A minibinder against GreA

The target was the transcription elongation factor GreA from Bacillota.

Target sequence: MKEYFVTKEHLESMKERLEYLKVTGRTQAAEKIKAARELGDLSENAEYDAAKEEQGFIEQEIRELDEKILHAVIIEENATSDTVSIGSTVTVKFIDDGVEDDEEIEYSILGTTEADVLNNKISNESPLGKALIGKKVNDIIDVETPNGGKVQYKIVKIK

Starting binder sequence: SRRRRRRRLNNMMVLLLAILVELQAFLERADRGDFAGINTEEEENFYNSVEDILDEEEKLNPELADLIKEVREALKKAREPLEAYEERNQ

Computed backbone of the complex, before any changes:
């Protein structure tokens, strides 16, 4: 069973959404279905079909939120540590032939189930994530690439 | 400049490797029947976004061809269990 690593704020948001869906969302969906039935022939009633589809999405989201909340593990902010860990946000600079590039790149390190690579939220099991875990500001890290190449970064900031 | 191009190439390579790891992790979970927390719409949007990135980079960077092929194959493999899961939960 996989754990879901989430921030405290995200967990509270999920709980609030779940409560809304259970208390308000279900009732509103049931009322829409009832109203659509009262309009006429159910076999040709687009409003009924749409209401049933909405009910299905609401119940699916409830199930998903229940699962995520049940298995949630709070990611503690790494503000009191000077090493990179799961939950850290790390700023790095590319190093090319020993020369630091001026551009900074910010990455958040998360567990694989919370990764969102296109938004620079990377798994601790990715090559970059593995290389960053346990490192400190000013450390230089190597990220292995295909064909045995390496890309170097310097850690500028951890928050 | 040549430095900016090398940086862009290296950053794309690192991005594609991270994508590959995420896809492989999903495939391992799917192989054991673990779909906890999967949102099929979000996964499809992610796959489509990656395909767009691969299409663009294939044109720009022939050096990445082998890695792009690996990511495309992983995407193709990932879509099958995702679609099956979606059908079971509709």
């Amino acid at each position: 069973m996989k754990e879901y690593f989430v921030t405290k704020e995200h967990l509270e948001s999920m709980k609030e959404r779940l409560e809304y869906l259970k208390v308000t969302g279900r009732t509103q969906a049931a009322e829409k279905i009832k109203a659509a039935r009262e309009l006429g022939d159910l076999s040709e009633n687009a409003e009924y079909d749409a209401a049933k589809e909405e009910q299905g999405f609401i119940e699916q989201e409830i199930r998903e939120l229940d699962e995520k909340i049940l298995h949630a593990v709070i990611i503690e902010e790494n503000a009191t540590s000077d090493t990179v860990s799961i939950g850290s946000t790390v700023t790095v600079k590319f190093i090319d032939d020993g020369v630091e590039d001026d551009e900074e790149i910010e990455y958040s390190i998360l567990g694989t189930t919370e990764a969102d690579v296109l938004n620079n939220k990377i798994s601790n099991e990715s090559p970059l994530g593995k290389a960053l875990i346990g490192k400190k500001v000013n450390d230089i890290i190597d990220v292995e690439t295909p064909n045995g190449g390496k890309v170097q970064y310097k850690i500028v900031k951890i928050k | 400049s040549r430095r900016r191009r090398r940086r862009r190439l290296n950053n794309m390579m690192v991005l594609l490797l991270a994508i590959l790891v995420e896809l492989q992790a999903f495939l391992e979970r799917a192989d054991r029947g673990d779909f906890a927390g999967i949102n099929t719409e979000e996964e499809e949007n992610f796959y489509n976004s990656v395909e767009d990135i691969l299409d663009e980079e294939e044109k720009l960077n022939p050096e990445l061809a082998d890695l792009i092929k690996e990511v495309r194959e992983a995407l193709k493999k990932a879509r099958e269990p995702l679609e099956a899961y979606e059908e079971r939960n509709q």

All structures and binding outcomes described here were predicted by computation, and none was measured.

1. As a result of the binder mutations Arg7Lys and Arg32His, predicted affinity for the target rose above that of the starting design. Both positions lay in the binder's first helix. Lys7 did what the arginine had done, packing against the target's Phe94, Asp101 and Glu103 and forming salt bridges with the two acids. Arg32 had sat close to the target's Lys2, a pairing of like charges, whereas the largely neutral His32 lay lightly against the target's Gln60 and Glu64. Elsewhere, binder Ala25 gained a contact with target Thr112, and binder Leu15 lost one with target Val117. Relief of charge repulsion was a plausible cause, although neither mutation was tested alone. Both were carried forward, and this candidate became the current lead.

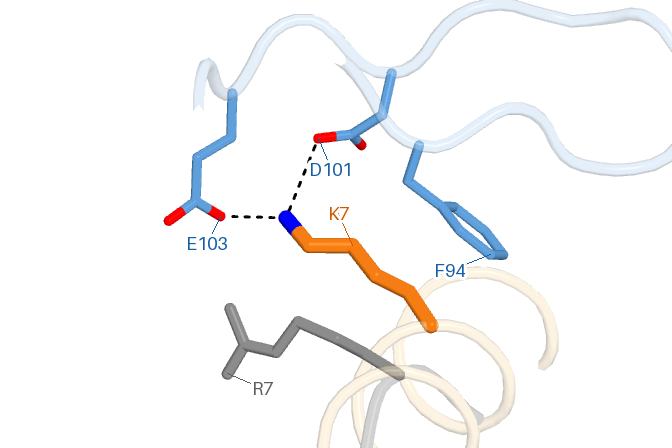
Arg7Lys beside the target's Phe94, Asp101 and Glu103, with the old side chain in gray, the new one in orange and target residues in blue. The close-ups each come from a single predicted structure, whose polar contacts are dashed; the text counts only contacts that most of the models share.

2. With Leu17Met, predicted binding stayed where it was. Leu17, in the first helix, had packed on the target's Pro127 and Pro146, and methionine kept both contacts while also reaching Thr145. Binder Asn11 lost its hydrogen bond to target Tyr153, and binder Asp34 no longer sat near the like charge of target Glu64. The surface formed by the two prolines appeared to accept either flexible hydrophobic side chain, and the current lead kept its leucine.

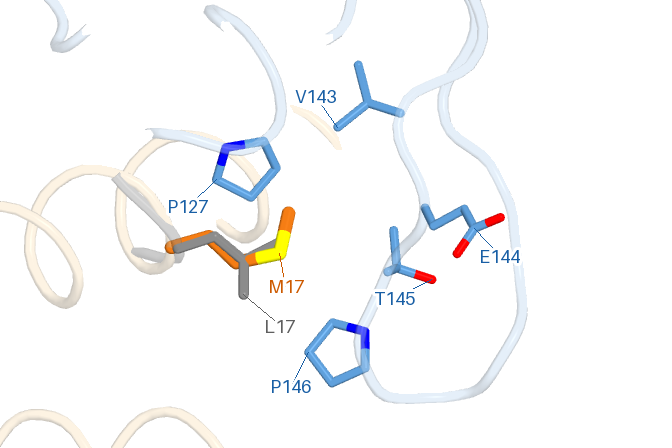
Leu17Met with the target's Pro127, Thr145 and Pro146.

3. As for Glu22Phe and Arg29Thr, the binder ended up with far weaker predicted binding than the current lead. In the first helix, Glu22 had packed on Ala115 and Val117 in a target loop, but phenylalanine touched only Val117, and binder Ala18 lost its own contact with that valine. Arg29 had packed on target Thr113, despite lying near the positive Lys68, while the shorter threonine made no lasting contact. The ring may have fitted the loop poorly, or the arginine's reach may have been missed. The two effects could not be separated, and both mutations were dropped.

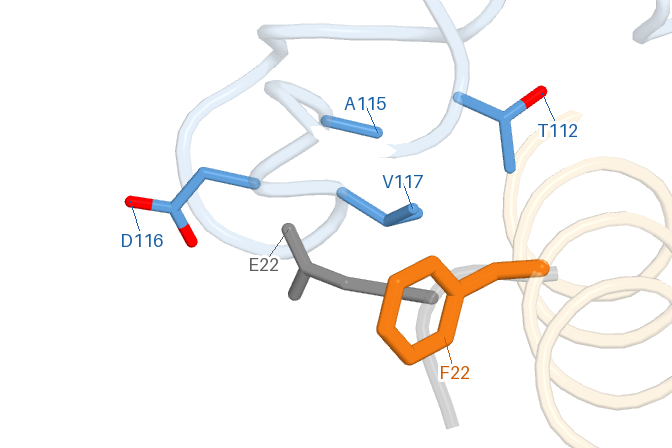
Glu22Phe with the target's Thr112, Ala115, Asp116 and Val117.

4. The Ala18Val candidate was expected to bind less tightly than the current lead. Valine packed on target Val117 as alanine had, but its neighbours in the first helix rearranged: Val21 left the target's Glu125 and Ser126 for Pro127, and Glu22 lost Val117. Binder Tyr85 gained packing and a hydrogen bond with target Glu61, which did not make up the difference. Position 18 probably had little spare room, so that a branched side chain nudged the helix out of place. Alanine was retained.

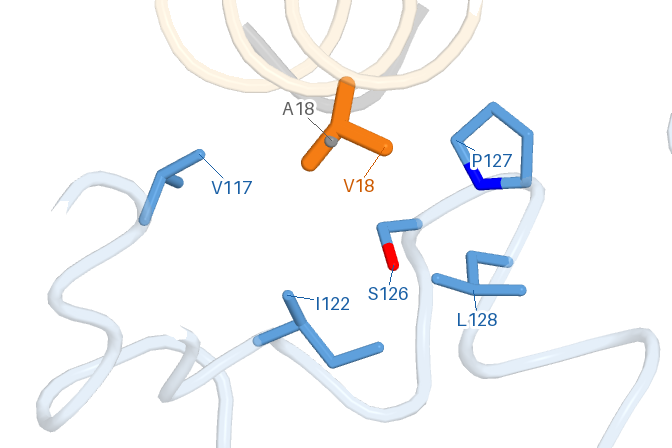
Ala18Val among the target's Val117, Ile122, Ser126, Pro127 and Leu128.

5. Relative to the current lead, Lys69Ala and Tyr85Phe gave an equivalent binder in the predictions. Both positions were in the third helix, and neither held a lasting target contact before or after mutation. The only difference at the interface was that binder Leu15 regained target Val117. The lysine's charge and the tyrosine's hydroxyl seemed dispensable, but removing them offered no advantage, and neither mutation was kept.

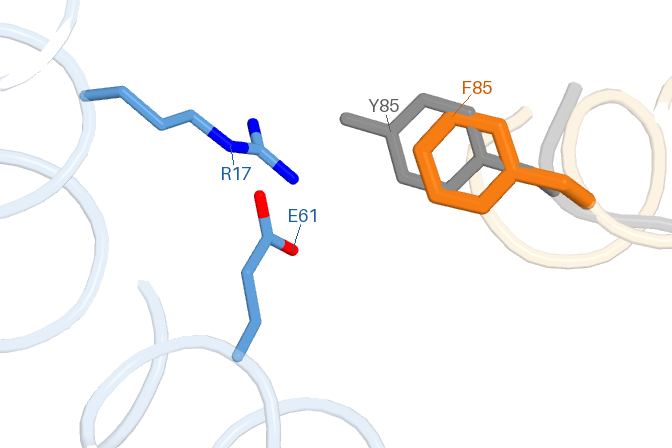
Tyr85Phe with the target's Arg17 and Glu61.

6. As a result of Met13Ala and Val21Thr, modelled affinity was neither gained nor lost. In the first helix, alanine still touched target Thr145, suggesting that methionine's length was not essential there. Threonine, similar in shape to valine but carrying a hydroxyl, kept the packing on the target's Glu125 and Ser126, a polar surface that could reasonably accommodate either residue. Binder Leu67 settled against target Pro146, while the hydrogen bond from binder Asn11 to target Tyr153 disappeared. The current lead was unchanged.

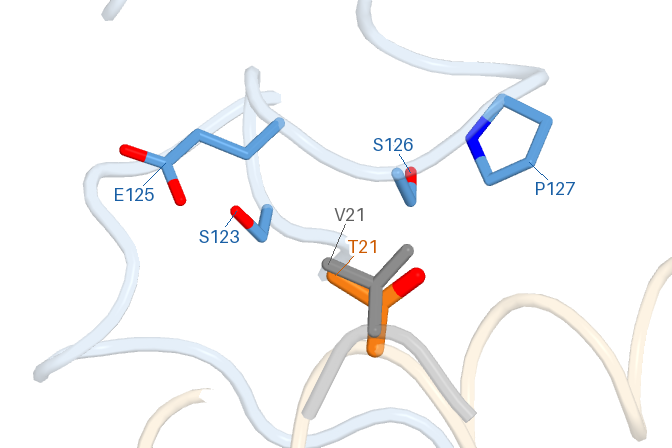
Val21Thr with the target's Ser123, Glu125, Ser126 and Pro127.

7. With Arg6Lys and Leu67Phe, computed binding held steady. Lys6, in the first helix, preserved the arginine's packing and salt bridge with target Asp96, as might be expected from another long, positive side chain. In the third helix, Leu67 had only grazed target Pro146, and the larger phenylalanine packed against it. Binder Met13 also reached target Asn147, binder Asn11 lost its hydrogen bond to target Tyr153, and binder Asp34 moved clear of target Glu64. These exchanges brought no net benefit, and neither mutation was adopted.

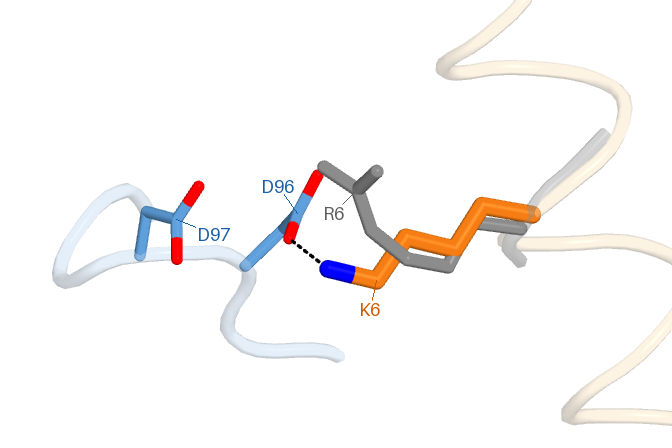
Arg6Lys beside the target's Asp96 and Asp97.

8. As for Leu67Asp, the binder ended up far worse in predicted binding. The leucine had only brushed target Pro146, yet with aspartate the binder could not be placed reliably on the target, leaving no new contacts to interpret. So slight a contact was unlikely to explain so large a loss. Since phenylalanine had been tolerated, position 67 probably needed a hydrophobic residue, perhaps to hold the binder's helices together, where a buried charge would be costly. The mutation was discarded.

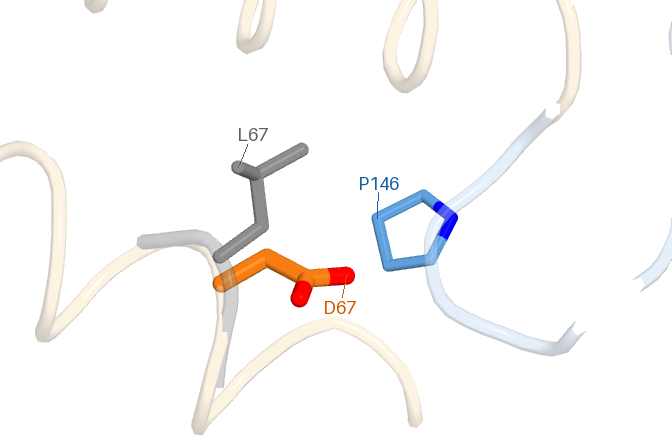
Leu67Asp near the target's Pro146, with the variant laid onto the earlier design's pose.

9. The Met13Leu candidate was predicted to bind as well as the current lead. Leucine took over methionine's packing on target Thr145, and binder Asn11 again lost its hydrogen bond to target Tyr153. Together with the earlier alanine, this suggested that position 13 accepted nonpolar side chains of quite different sizes. The Asn11 hydrogen bond had by then vanished in several equivalent candidates, so it probably contributed little. Met13 stayed.

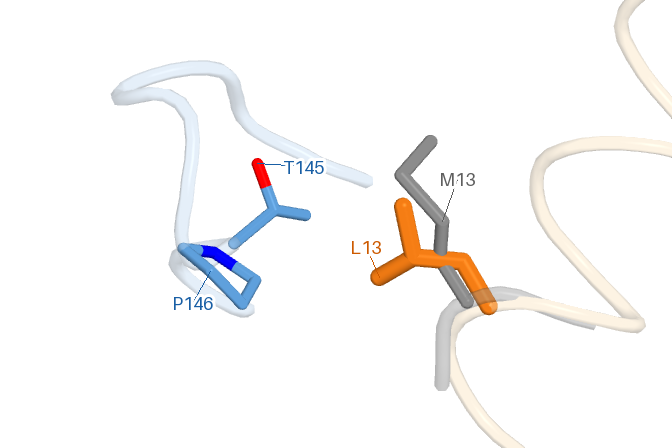
Met13Leu with the target's Thr145 and Pro146.

10. Relative to the current lead, Asp34Asn left the binder about equal in predicted strength. Asp34, in the loop after the first helix, had packed against target Lys68 and formed a salt bridge with it, but had also lain close to the negative Glu64. The neutral asparagine gave up both the attraction and the repulsion and packed on target Phe57 instead. The binder shifted on the target, and its Ala25 lost contact with target Thr112. Gains and losses may have cancelled, and the mutation was not carried forward.

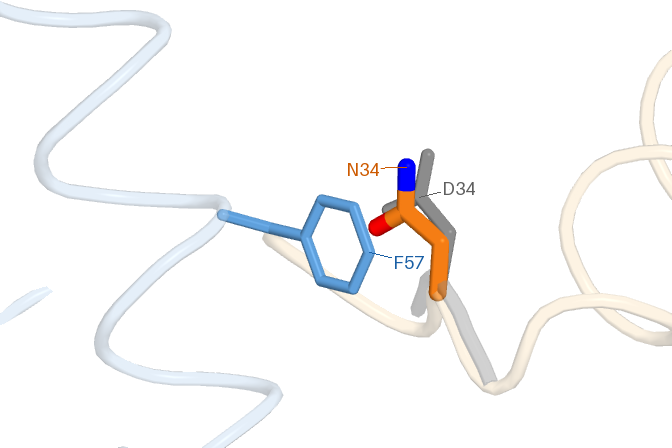
Asp34Asn near the target's Phe57, with the old binder laid onto the new pose.

11. As a result of Leu17Phe, predicted affinity fell sharply. Phenylalanine kept leucine's contacts with the target's Pro127 and Pro146 and added Thr145. Methionine had touched those same three residues without penalty, so the contacts alone did not explain the loss. A likely reason was shape: leucine and methionine could adapt to the space beside the prolines, while a broad, rigid ring could not sit there comfortably. Leu17 remained in the current lead.

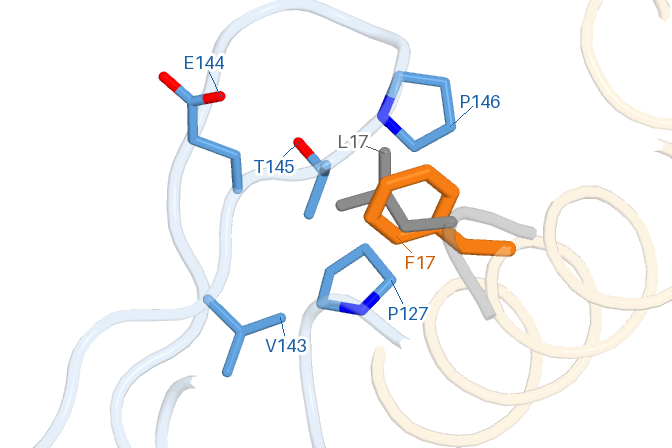
Leu17Phe with the target's Pro127, Thr145 and Pro146.

12. With Asn10Pro, modelled binding went down. Proline still packed on Phe94 and Val151 in the target's strands, as asparagine had, but binder Arg3 lost its salt bridge with target Asp96 and its packing on Val99. Proline cannot donate a backbone hydrogen bond and tends to bend a helix. It probably distorted the beginning of the first helix and drew Arg3 away from the acidic loop. The mutation was rejected.

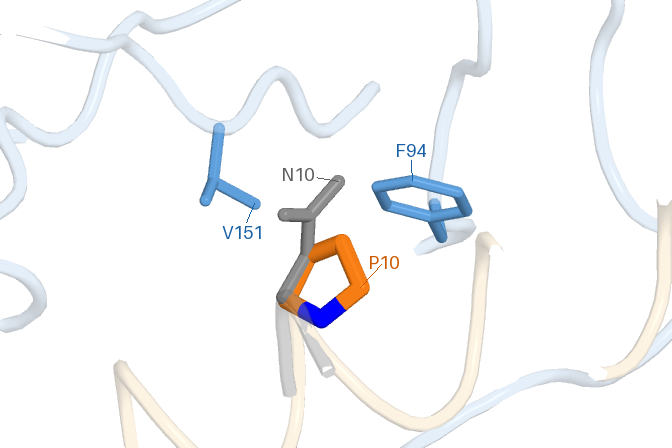
Asn10Pro against the target's Phe94 and Val151.

13. As for Phe46Tyr and Glu63Ile, the binder ended up binding about as well as before in the predictions. Tyr46, in the second helix, packed on target Leu118 just as phenylalanine had, suggesting that the ring made the contact and the hydroxyl was tolerated. In the third helix, Glu63 had grazed target Asn147, and isoleucine made no persistent contact. Binder Leu15 and Ile53 gained packing on the target's Val117 and Leu118, respectively, and binder Asp34 moved away from target Glu64. These changes yielded no overall improvement, and the current lead stood.

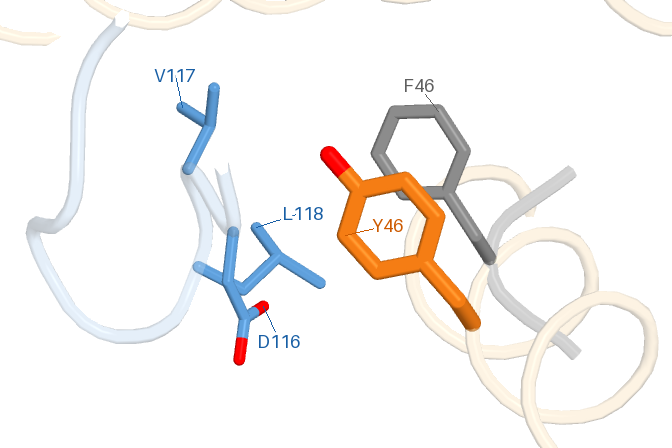
Phe46Tyr with the target's Asp116, Val117 and Leu118.

14. The candidate carrying Glu63Gln and Tyr85Asn was expected to bind more weakly than the current lead. In the third helix, Gln63 brushed target Asn147 as glutamate had, and neither residue at position 85 held a lasting target contact. The interface therefore gave no explanation. Because phenylalanine at 85 and isoleucine at 63 had both been tolerated, one possibility was that losing the aromatic ring for asparagine, a poor helix former, loosened the binder's own fold. Neither mutation was isolated, and neither was kept.

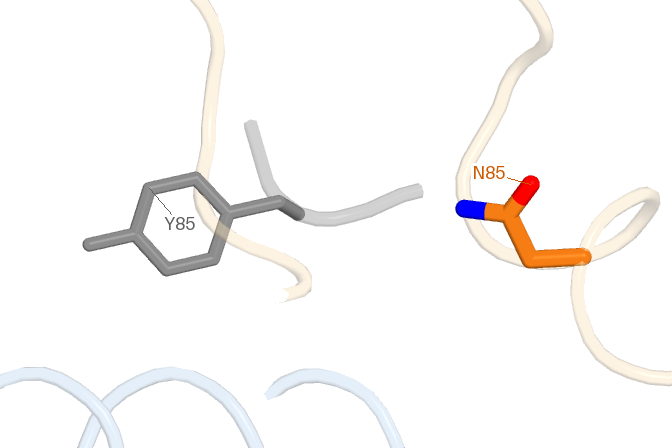
Tyr85Asn, with the old binder laid onto the new pose and no target residue close enough to be drawn.

15. Relative to the current lead, Lys7Pro and Val14Ala made a much poorer predicted binder, for which no reliable bound arrangement emerged. Lys7 had packed on target Phe94 and formed salt bridges with Asp101 and Glu103, while Val14 had rested against the target's Leu128, Val151 and Tyr153. Proline removed the charge and risked bending the first helix, and alanine offered less surface to the hydrophobic patch. Either could have caused the loss, and both were discarded.

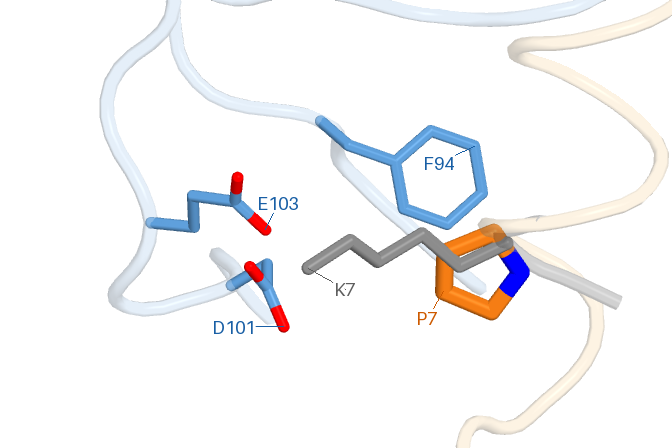
Lys7Pro near the target's Phe94, Asp101 and Glu103, with the variant laid onto the earlier design's pose.

16. As a result of Asn10Gln and Glu22Gln, the binder gained predicted affinity. Gln10 kept the packing on the target's Phe94 and Val151, with a longer side chain better suited to a helix. Gln22 kept the packing on the target's Ala115 and Val117 and added a hydrogen bond to the Val117 backbone. Unlike glutamate, glutamine can donate such a bond, and its neutrality may also have suited a loop containing the target's Asp116. Binder Leu17 gained target Thr145, and binder Asp34 no longer lay close to target Glu64. The credit could not be divided between the mutations, and both entered the new current lead.

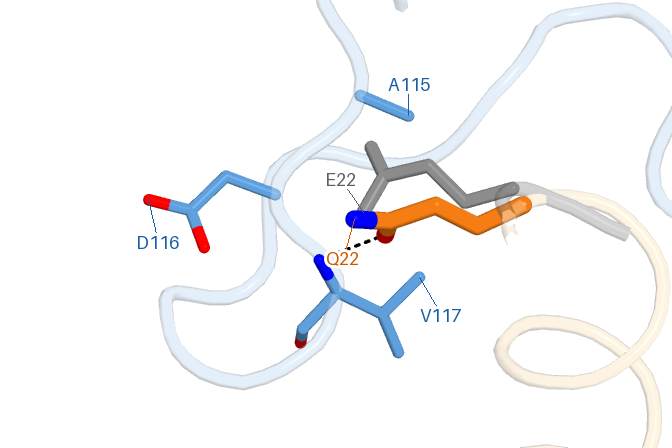
Glu22Gln beside the target's Ala115, Asp116 and Val117.

17. With Gln10Lys, predicted binding went up. Lysine packed on the same target residues as glutamine, Phe94 and Val151, and no new salt bridge appeared, so the contacts did not account for the gain. Its long hydrocarbon stem may have covered the two hydrophobic residues well, while its charge may have been drawn toward the acidic loop around target Asp96. As the only mutation in this candidate, it could be credited with the improvement, and it joined the current lead.

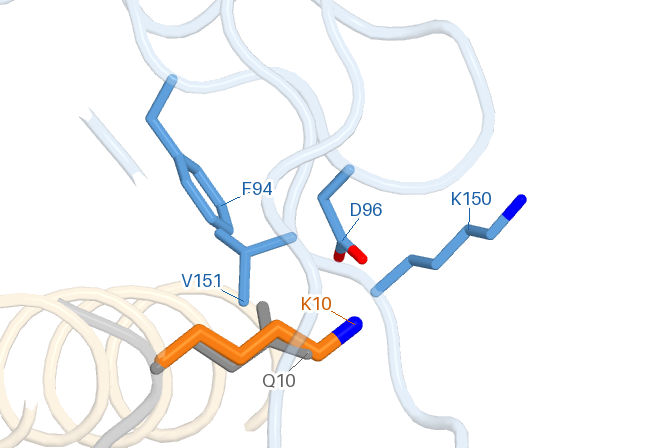
Gln10Lys with the target's Phe94, Asp96, Lys150 and Val151.

18. As for Leu15Phe and Gly37Pro, the binder ended up with weaker predicted binding. In the first helix, Leu15 had packed on target Val117, and phenylalanine reached Leu118 as well. Gly37, in a binder loop, had made no lasting contact, whereas proline grazed target Phe57, and binder Ile38 came to pack on the target's Phe57 and Gln60. The added contacts did not explain the decline. Crowding by the ring or strain in the stiffened loop might have outweighed them, and neither mutation was retained.

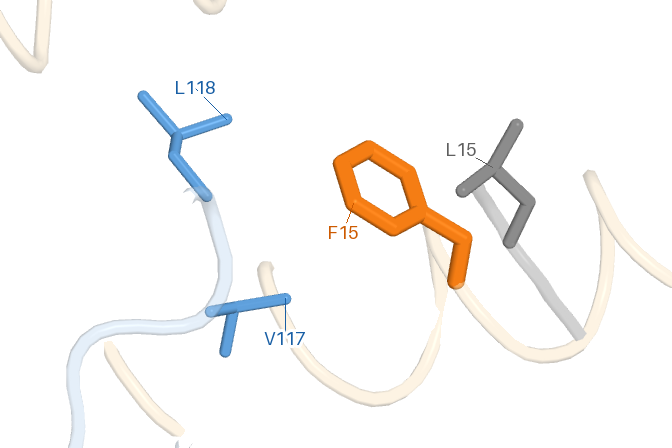
Leu15Phe with the target's Val117 and Leu118.

The best design overall was candidate 17, which differed from the start by Arg7Lys, Asn10Lys, Glu22Gln and Arg32His. It was predicted to bind far better than the starting design, and its interface was modelled with confidence.

Final binder sequence: SRRRRRKRLKNMMVLLLAILVQLQAFLERADHGDFAGINTEEEENFYNSVEDILDEEEKLNPELADLIKEVREALKKAREPLEAYEERNQ

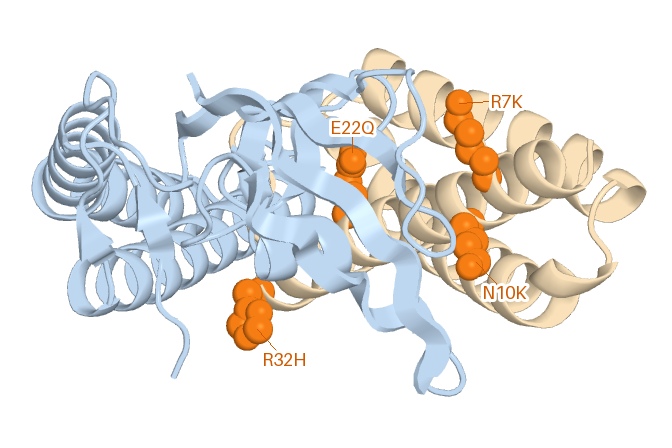
The whole final complex, with the target in pale blue, the binder in pale orange and the side chains that differ from the start as orange spheres.

Against GreA, the predictions favored an unbroken first helix carrying most of the interface. Near its beginning they favored long, positive side chains, with binder Arg3 and Arg6 pairing with target Asp96, Lys7 pairing with Asp101 and Glu103, and Lys10 lying across Phe94 and Val151. In the middle they favored hydrophobic residues of fitting size: binder Val14 against the target's Leu128, Val151 and Tyr153, leucine or methionine at 17 against Pro127 and Pro146, and a small Ala18, flanked by Leu15 and Ile19, against Val117. Further along, the best design used Gln22 to hydrogen bond with the target's Val117 backbone, Arg29 to pack on Thr113 and His32 to make a backbone hydrogen bond with Gln60. Outside that helix, the predictions supported an aromatic residue at binder position 46 against target Leu118 and a hydrophobic one at 67, while positions 13 and 21 tolerated some variation.

The predictions disfavored proline at binder position 10, a ring at 17, valine at 18 and aspartate at 67. Phe22 with Thr29, Pro7 with Ala14, Gln63 with Asn85 and Phe15 with Pro37 were disfavored only as pairs. Extra contacts alone were a poor guide to predicted binding, which tended to reward modest changes of charge or hydrogen bonding that preserved the existing packing.